A minibinder for a Chloroflexota UPF0102 protein, trial by trial

The target is UPF0102 protein XU10_C0007G0067, from unclassified Chloroflexota, or possibly one domain of it: MGGMNDTSPADRRTLRRRRGDEAEALAARHLTERGWTILATQLRVGRDEVDLLALEPGPPPTIVVVEVRSRSDARYGAQEERVDARKLRCLYRAAAALRIAGRSADGTLLPRGPWRVDLVSVDLAAADGSHDGRPMARVRHLRGLIPP

The starting design is a 94-residue minibinder: MSEEVERLVDEIFDETSKARSAREAFEVAKRVFKRRGIAPEAHPHPSRRRRSGRSRRVGRIAARVGRTRIEIYFDEDLGIFIDIVDPGSRRRRR

Here is the predicted structure of the unmutated complex.
């Protein structure tokens, strides 16, 4: 409770970063539970950033660039989960660069095979006692975003 | 993703929003499918995996809505995860 919630812009940026990190961690745990391997998190590719780089098990194994979005309120909102065309171009640009390089930034060799770009939308659990709080996280995984 | 799939997913999330446990959410979701006339495959999960310590799986529901497959996973630690597989992602061609 000791956090600030409405006083300074820096405090709001810190809270948004924590929610984003929590959403990414939850997404990674869900994917791992379904047999995926997380290859990298918060991966920089040129000027782009990839939230998760993951390997979906086969056959064939598929390398997936996963964009993770979190909602800011306790109710489901479709617009907060959308990926605009600019971001989608960035994700596909990053995927193309990784495919050409064949390695992640840490030098790990990436398996050959198909690639995909996915969205994972996360509505984190709220246990703060608000009347709109939700006791469980709810996650939606959309496979294969349409290229721009 | 079709409007029918979007409405179904929205209803599942809305109806499970107040569930206090993944078990309760699993039962609620089954009722949503039944109400919509969709015959899901519901697979309760026994707690034999607690020794792994990675999840407290409750079960999963699989269903087909038109050409879309939907799989929903219920976990007491991780919450609810809906996996939407739309085979028509390339169908945007005219």
């Amino acid at each position: 409770m000791g956090g600030m919630n409405d006083t300074s812009p820096a405090d709001r940026r810190t809270l948004r970063r924590r929610r984003g990190d929590e959403a990414e961690a939850l997404a990674a745990r869900h994917l791992t539970e379904r047999g995926w391997t997380i290859l990298a998190t918060q991966l920089r590719v040129g000027r782009d950033e990839v939230d998760l780089l993951a390997l979906e098990p086969g056959p064939p194994p598929t390398i997936v660039v996963v964009e993770v979005r979190s909602r800011s309120d306790a109710r489901y909102g479709a617009q907060e989960e959308r990926v605009d065309a600019r971001k989608l171009r960035c994700l596909y640009r990053a995927a193309a660069a990784l495919r050409i390089a064949g390695r992640s930034a840490d030098g790990t060799l990436l398996p050959r095979g198909p690639w995909r770009v996915d969205l994972v939308s996360v509505d984190l659990a709220a246990a703060d006692g608000s009347h709109d709080g939700r006791p469980m996280a709810r996650v939606r995984h959309l496979r294969g975003l349409i290229p721009p | 993703m079709s409007e029918e799939v979007e409405r179904l997913v929205d209803e599942i999330f809305d109806e499970t929003s107040k569930a206090r446990s993944a078990r309760e959410a699993f039962e609620v979701a089954k009722r949503v499918f039944k109400r919509r006339g969709i015959a899901p495959e519901a697979h309760p999960h026994p707690s034999r995996r607690r020794r792994s310590g990675r999840s407290r799986r409750v079960g999963r529901i699989a269903a087909r809505v038109g050409r879309t497959r939907i799989e929903i996973y219920f976990d007491e630690d991780l919450g609810i995860f809906i996996d939407i597989v739309d085979p028509g992602s390339r169908r945007r061609r005219r």

The site centres on the target strand from Arg138 to Arg143 and a helix bearing Arg29, His30, Glu33 and Arg34. Binder residues 80 to 84 pair with that strand through backbone hydrogen bonds. Every structure and binding outcome here is a computer prediction, not a measurement.

Each trial modifies the incumbent, the best design so far. Mutated residues are always the binder's, and the partners they touch are the target's.

The first trial, Phe13Asp, replaces a ring on the binder's first helix that packs against Tyr76, Arg138 and Arg140. What is the expected effect on binding? It is likely improved. Asp13 forms salt bridges with Arg71, Arg138 and Arg140, and binder Ser17 gains contact with Arg134 and Arg138. A carboxylate probably suits this positively charged cluster better than a neutral ring does. The variant becomes the incumbent.

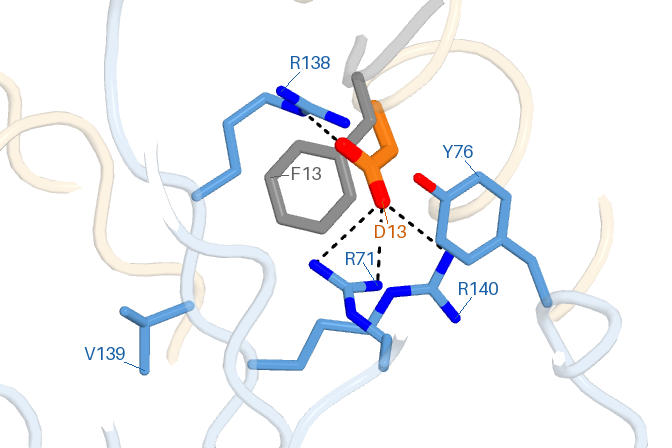
Phe13Asp near Arg71, Arg138 and Arg140, with the old side chain gray, the new one orange and target residues blue. These views use one predicted model apiece and draw its polar contacts as dashes; the discussion ignores those that don't recur across predictions.

Ile84 lies against Leu142 and makes backbone hydrogen bonds with His141 and Arg143. Would Ile84Val be a stronger or a weaker candidate? Neither; it seems equivalent in the prediction. Valine keeps the Leu142 contact and the His141 bond, though not the Arg143 bond. Both side chains are branched and strand-friendly, which may explain the tolerance. Ile84 stays.

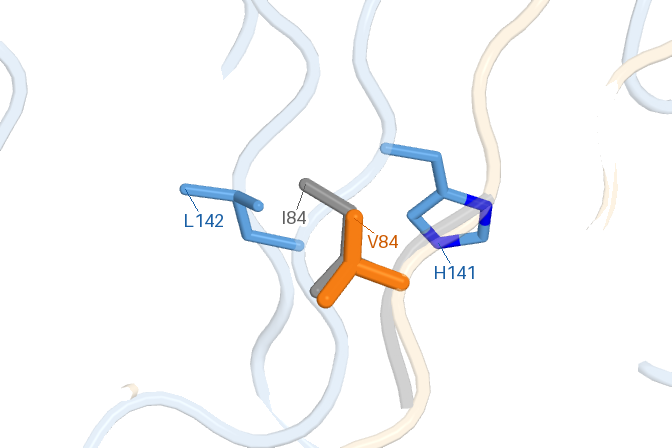
Ile84Val beside target His141 and Leu142.

The next trial pairs Arg50Met, at a loop residue that grazes Glu33, with Phe81Tyr, at a ring resting on His30, Val139 and His141. Is the variant predicted to bind more strongly or more weakly? Neither; it is about on par. Met50 has no lasting contact, while Tyr81 preserves the packing and adds a hydrogen bond to His141. Either ring appears to fit here. The incumbent stands.

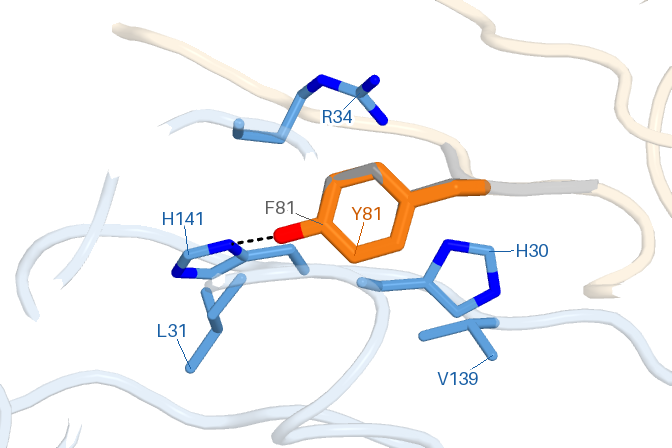
Phe81Tyr among target His30, Val139 and His141.

Ser17, on the first helix, touches Arg134 and Arg138. Is weaker binding predicted for Ser17Ala? No, comparable binding is expected. Alanine retains only the Arg138 contact, suggesting that the hydroxyl and the Arg134 contact contribute little. The mutation is not kept.

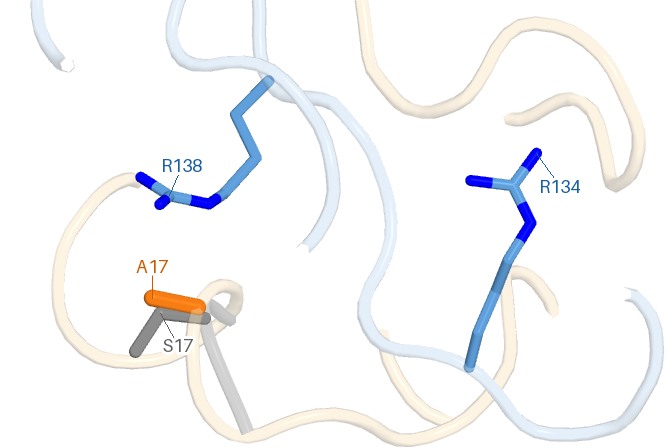
Ser17Ala near target Arg134 and Arg138.

Arg20Ile changes a loop residue that brushes Pro135, while Phe81Gly removes the ring from His30, Val139 and His141. Would you expect the pair to loosen the binder's hold? Yes, the modelled hold loosens. Ile20 settles against Pro135, but Gly81 only skims His30 and Val139. Lost packing and a more flexible strand are plausible causes, although the mutations are not tested separately. Both are dropped.

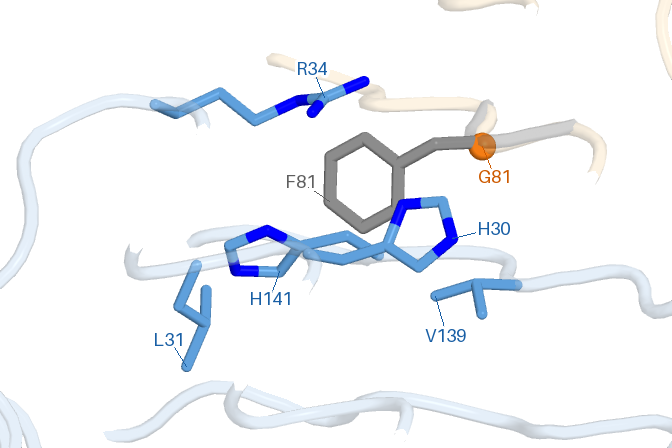
Phe81Gly among target His30, Val139 and His141.

Phe81Ala shrinks the same ring, and Ile84Glu puts a charge where isoleucine meets Leu142. Does the combination strengthen, weaken or preserve predicted binding? It weakens it, by the computed estimate. Ala81 reaches His30 and Val139 but not His141. Glu84 forms a salt bridge with Arg140, while binder Asp10 and Asp13 lose theirs to that arginine. The new acid may merely compete for an occupied partner, or the missing ring may be responsible. Neither mutation is kept.

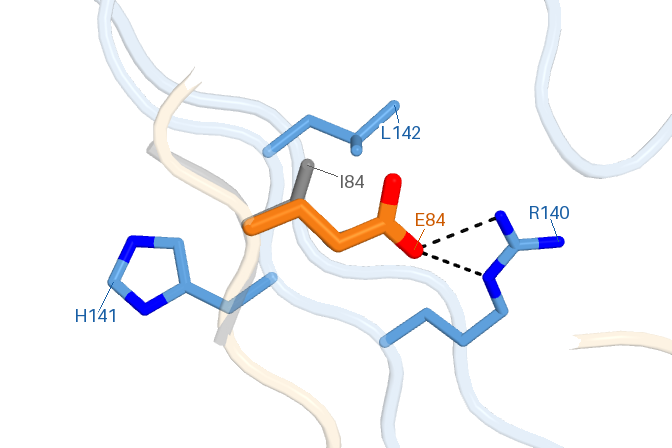
Ile84Glu beside target Arg140, His141 and Leu142.

Loop residue Leu78 nestles against Leu26, Arg29, His30 and Glu33, and its backbone bonds to His30. How is Leu78Asp expected to compare with the incumbent? Predicted binding is much impaired. Those interactions disappear, Asp78 sits near the similarly charged Glu33, and the binder shifts position. Leucine presumably covers the nonpolar parts of these side chains, whereas aspartate covers little and brings repulsion. Leu78 stays.

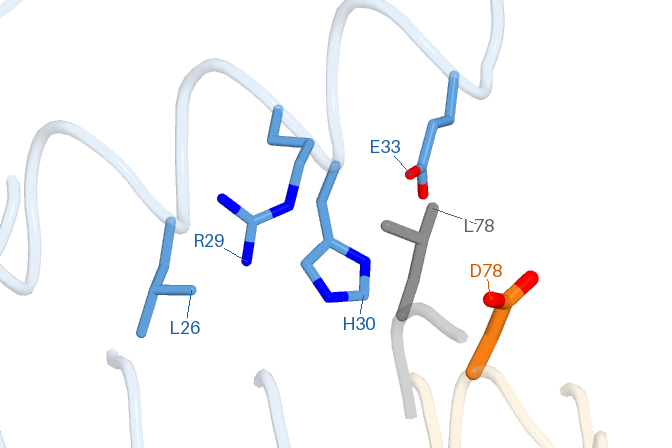
Leu78Asp near target Leu26, Arg29, His30 and Glu33.

Arg93, in the binder's tail, has no consistent partner. Would Arg93Leu make a stronger or a weaker candidate? The two seem equivalent in the model. Leu93 only brushes Pro114, probably too peripheral a contact to matter. The incumbent is unchanged.

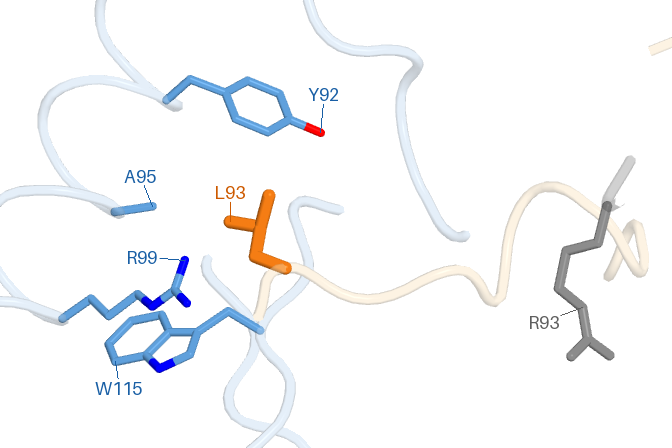
Arg93Leu, with the old binder laid onto the new pose, and target Tyr92, Ala95, Arg99 and Trp115.

Ser55Glu alters a loop residue in faint contact with Glu33, and Val85Ala trims a strand residue lying against Arg143. Is this variant expected to be a stronger or a weaker binder? Stronger, the prediction says. Ala85 still meets Arg143, and Glu55 has no regular partner. Binder Arg56 takes over the Glu33 salt bridge from binder Arg57, which also leaves the vicinity of the target's positive Arg34. A better arrangement of loop charges could explain the gain, but neither mutation can be credited alone. Both join Asp13 in the new incumbent.

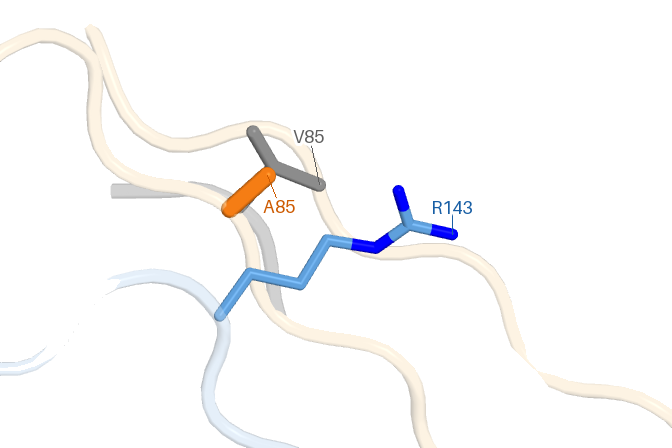
Val85Ala beside target Arg143.

The binder's Lys34, on its second helix, makes no sustained contact with the target. Is the Lys34Arg variant predicted to bind less well? No, similar binding is expected. The arginine keeps the positive charge and likewise finds no partner, so the target probably senses little difference. Lys34 stays.

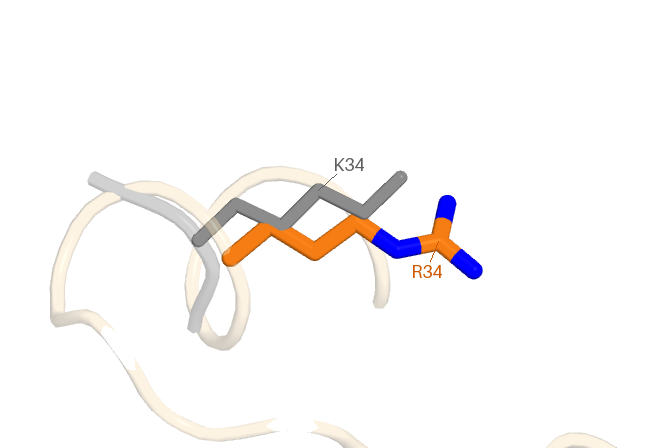
The binder's Lys34Arg, with no target residue close enough to draw.

Ser17Ala, at the Arg138 contact, returns with Arg57Lys, at a loop position now without a stable partner. Would you expect them to loosen the hold? No, the predicted hold is essentially unchanged. Ala17 still touches Arg138, and Lys57 forms a salt bridge with Glu33. That bridge may add little because exposed ion pairs compete with water. Neither mutation is adopted.

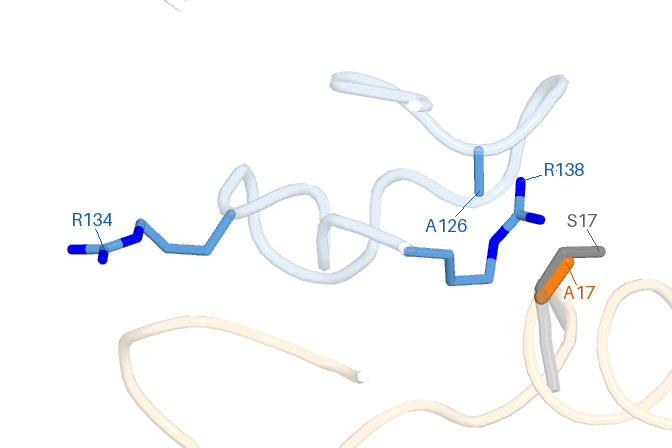
Ser17Ala near target Ala126, Arg134 and Arg138.

Arg90Ile and Arg91Glu replace tail arginines that have no persistent contacts. What is your best estimate of their effect? Binding is preserved, by the model's estimate. Ile90 grazes Arg143 and Glu91 stays unengaged. Even on this arginine-rich target, reducing positive charge seems unhelpful where the binder makes so little contact. The incumbent stands.

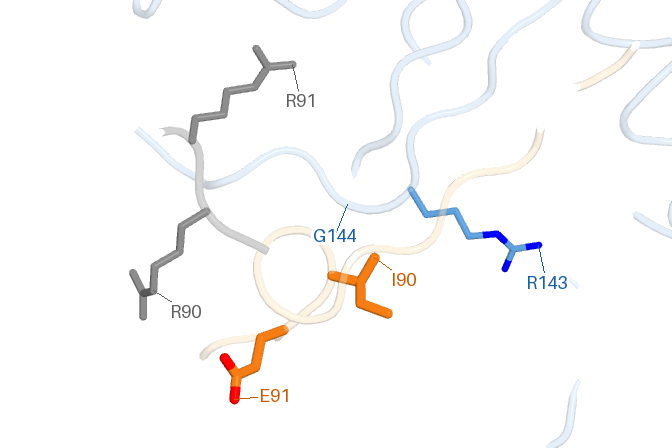
Arg90Ile and Arg91Glu near target Arg143 and Gly144, with the old binder laid onto the new pose.

Ser21Val and Gly79Tyr enlarge two loop residues. Ser21 lightly touches Met136, and Gly79 skims His30, Met136 and Ala137. What is the expected outcome? Modelled binding is far poorer. Val21 loses touch with the target, and Tyr79 presses against Leu26, Arg29 and Ala137. The binder moves, and its Leu78 loses the Arg29 contact and the backbone bond to His30. Tyrosine may be too bulky for this turn, though valine could also be responsible. Both are dropped.

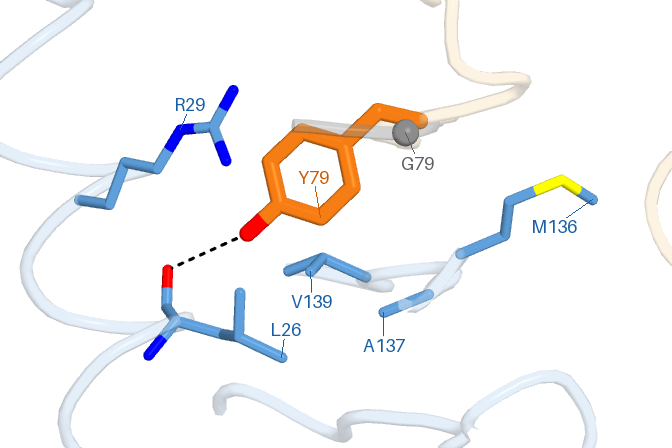
Gly79Tyr among target Leu26, Arg29, Met136 and Ala137.

Asp13Tyr replaces the acid paired with Arg71, Arg138 and Arg140, while Ser21Asn changes the residue brushing Met136. Would this be a stronger or a weaker candidate? Much weaker, it seems from the prediction. Tyr13 hydrogen-bonds to Arg71 and Asp123 and lies against Arg71 and Arg138, but the salt bridges are gone. Asn21 brushes Met136 as serine does. The lost charge is the likelier cause, though it is not isolated. The incumbent stands.

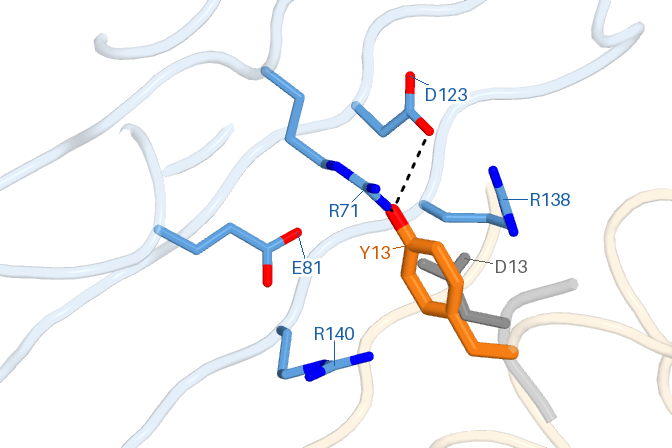
Asp13Tyr among target Arg71, Asp123, Arg138 and Arg140.

Asp13Asn neutralizes the same acid. It comes with Ile80Thr, at a strand residue that packs against Met136 and Arg138 and forms backbone bonds with Ala137 and Val139. Is the variant expected to be a stronger or a weaker binder? It is predicted to be far weaker. No reliable bound arrangement emerges, so new contacts cannot be described. Asparagine cannot form salt bridges, and threonine offers less nonpolar surface; either change could be costly. Neither is kept.

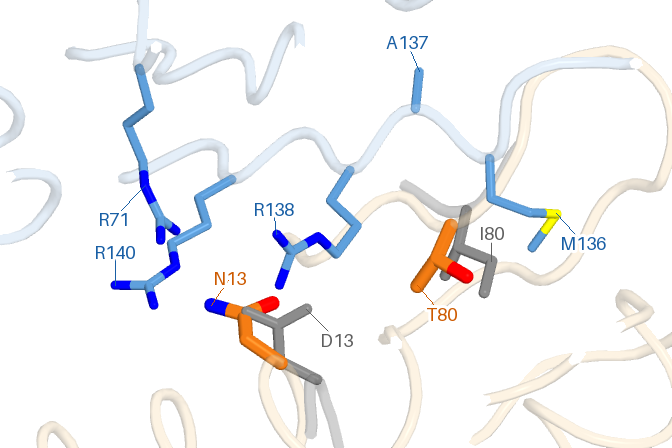
Ile80Thr and Asp13Asn near target Arg71, Met136, Arg138 and Arg140.

Ser21Leu acts alone on the serine at the edge of Met136. Is weaker binding expected? Yes, much weaker binding is predicted, and the binder's placement becomes uncertain. The serine's slight contact does not explain so large an effect. Perhaps a branched hydrophobic side chain disturbs this loop or its approach to the target, which would also fit the valine trial. Ser21 stays.

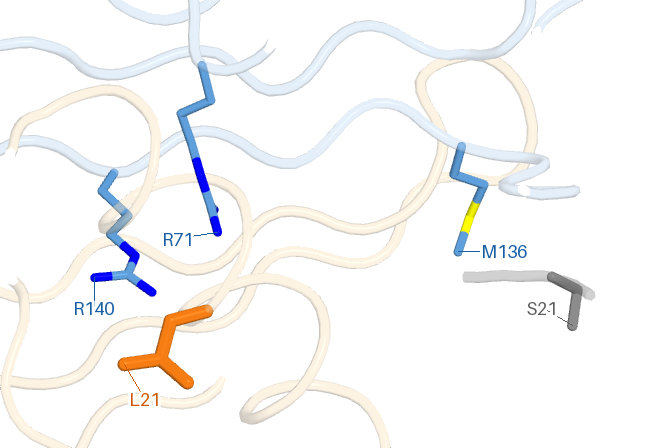
Ser21Leu, laid onto the earlier design's pose, with target Arg71, Met136 and Arg140.

Ser21Asn, beside Met136, now accompanies Tyr73Phe, at a strand residue resting on the target's Arg34. Would you expect the hold to loosen? No, the computed hold is about the same. Both contacts persist, and binder Ser89 gains a hydrogen bond to the Arg143 backbone. The tyrosine hydroxyl appears dispensable, and position 21 seems to accept another small polar residue. This points further toward Asp13Tyr as the cause of the earlier loss. The incumbent stands.

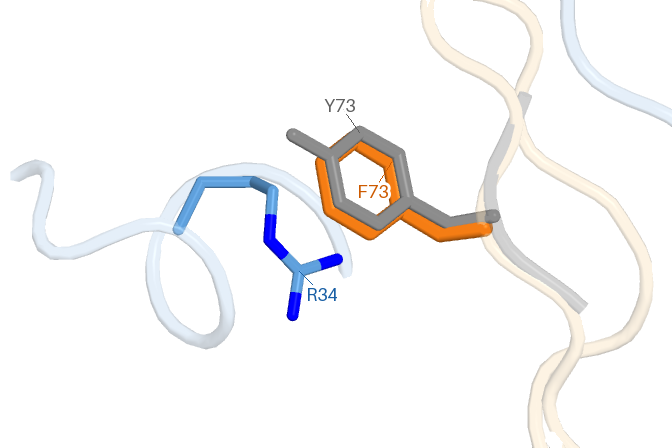
Tyr73Phe beside target Arg34.

Ser17Ala, against Arg138, is combined with Arg90Leu, at a tail residue without a regular partner. Do they strengthen, weaken or preserve predicted binding? They preserve it, by the computed estimate. Ala17 keeps its contact, Leu90 finds none, and binder Arg57 regains a salt bridge with Glu33. As before, these positions appear permissive. Neither mutation is kept.

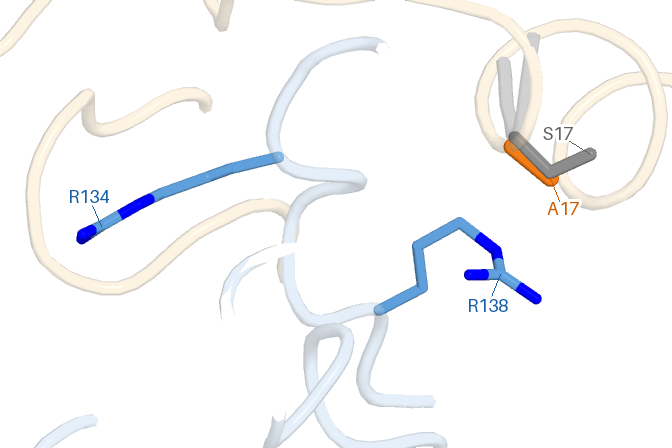
Ser17Ala with target Arg134 and Arg138.

The best design overall carries Phe13Asp, Ser55Glu and Val85Ala. It is predicted to bind far better than the starting design, with a confidently modelled interface.

Its sequence is: MSEEVERLVDEIDDETSKARSAREAFEVAKRVFKRRGIAPEAHPHPSRRRRSGRERRVGRIAARVGRTRIEIYFDEDLGIFIDIADPGSRRRRR

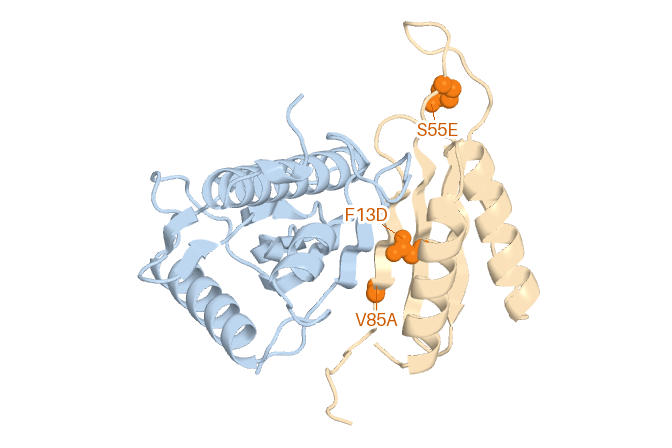
The final complex, with the target pale blue, the binder pale orange and side chains that differ from the start as orange spheres.

For this target, the predictions favor a binder strand paired with target residues Ala137 to Arg143, flanked by well-placed charge and nonpolar packing. The clearest preferences are aspartate at binder position 13, facing Arg71, Arg138 and Arg140, and leucine at 78, against Arg29, His30 and Glu33. Along the strand, the favored designs have isoleucine at 80, phenylalanine or tyrosine at 81, and isoleucine or valine at 84. Binder Asp10 and Asp83 add salt bridges with Arg140 and Arg143, and Arg56 pairs with Glu33. Glu55 and Ala85 are supported as a pair, while the changes tried at binder positions 17, 34, 57 and 73 and in the tail make little difference.

The predictions argue against a neutral residue at 13, aspartate at 78 and leucine at 21, where serine or asparagine fits. With less certainty, because these mutations appear only in combinations, they also discourage valine at 21, a bulky residue at 79, threonine at 80, loss of the ring at 81 and glutamate at 84.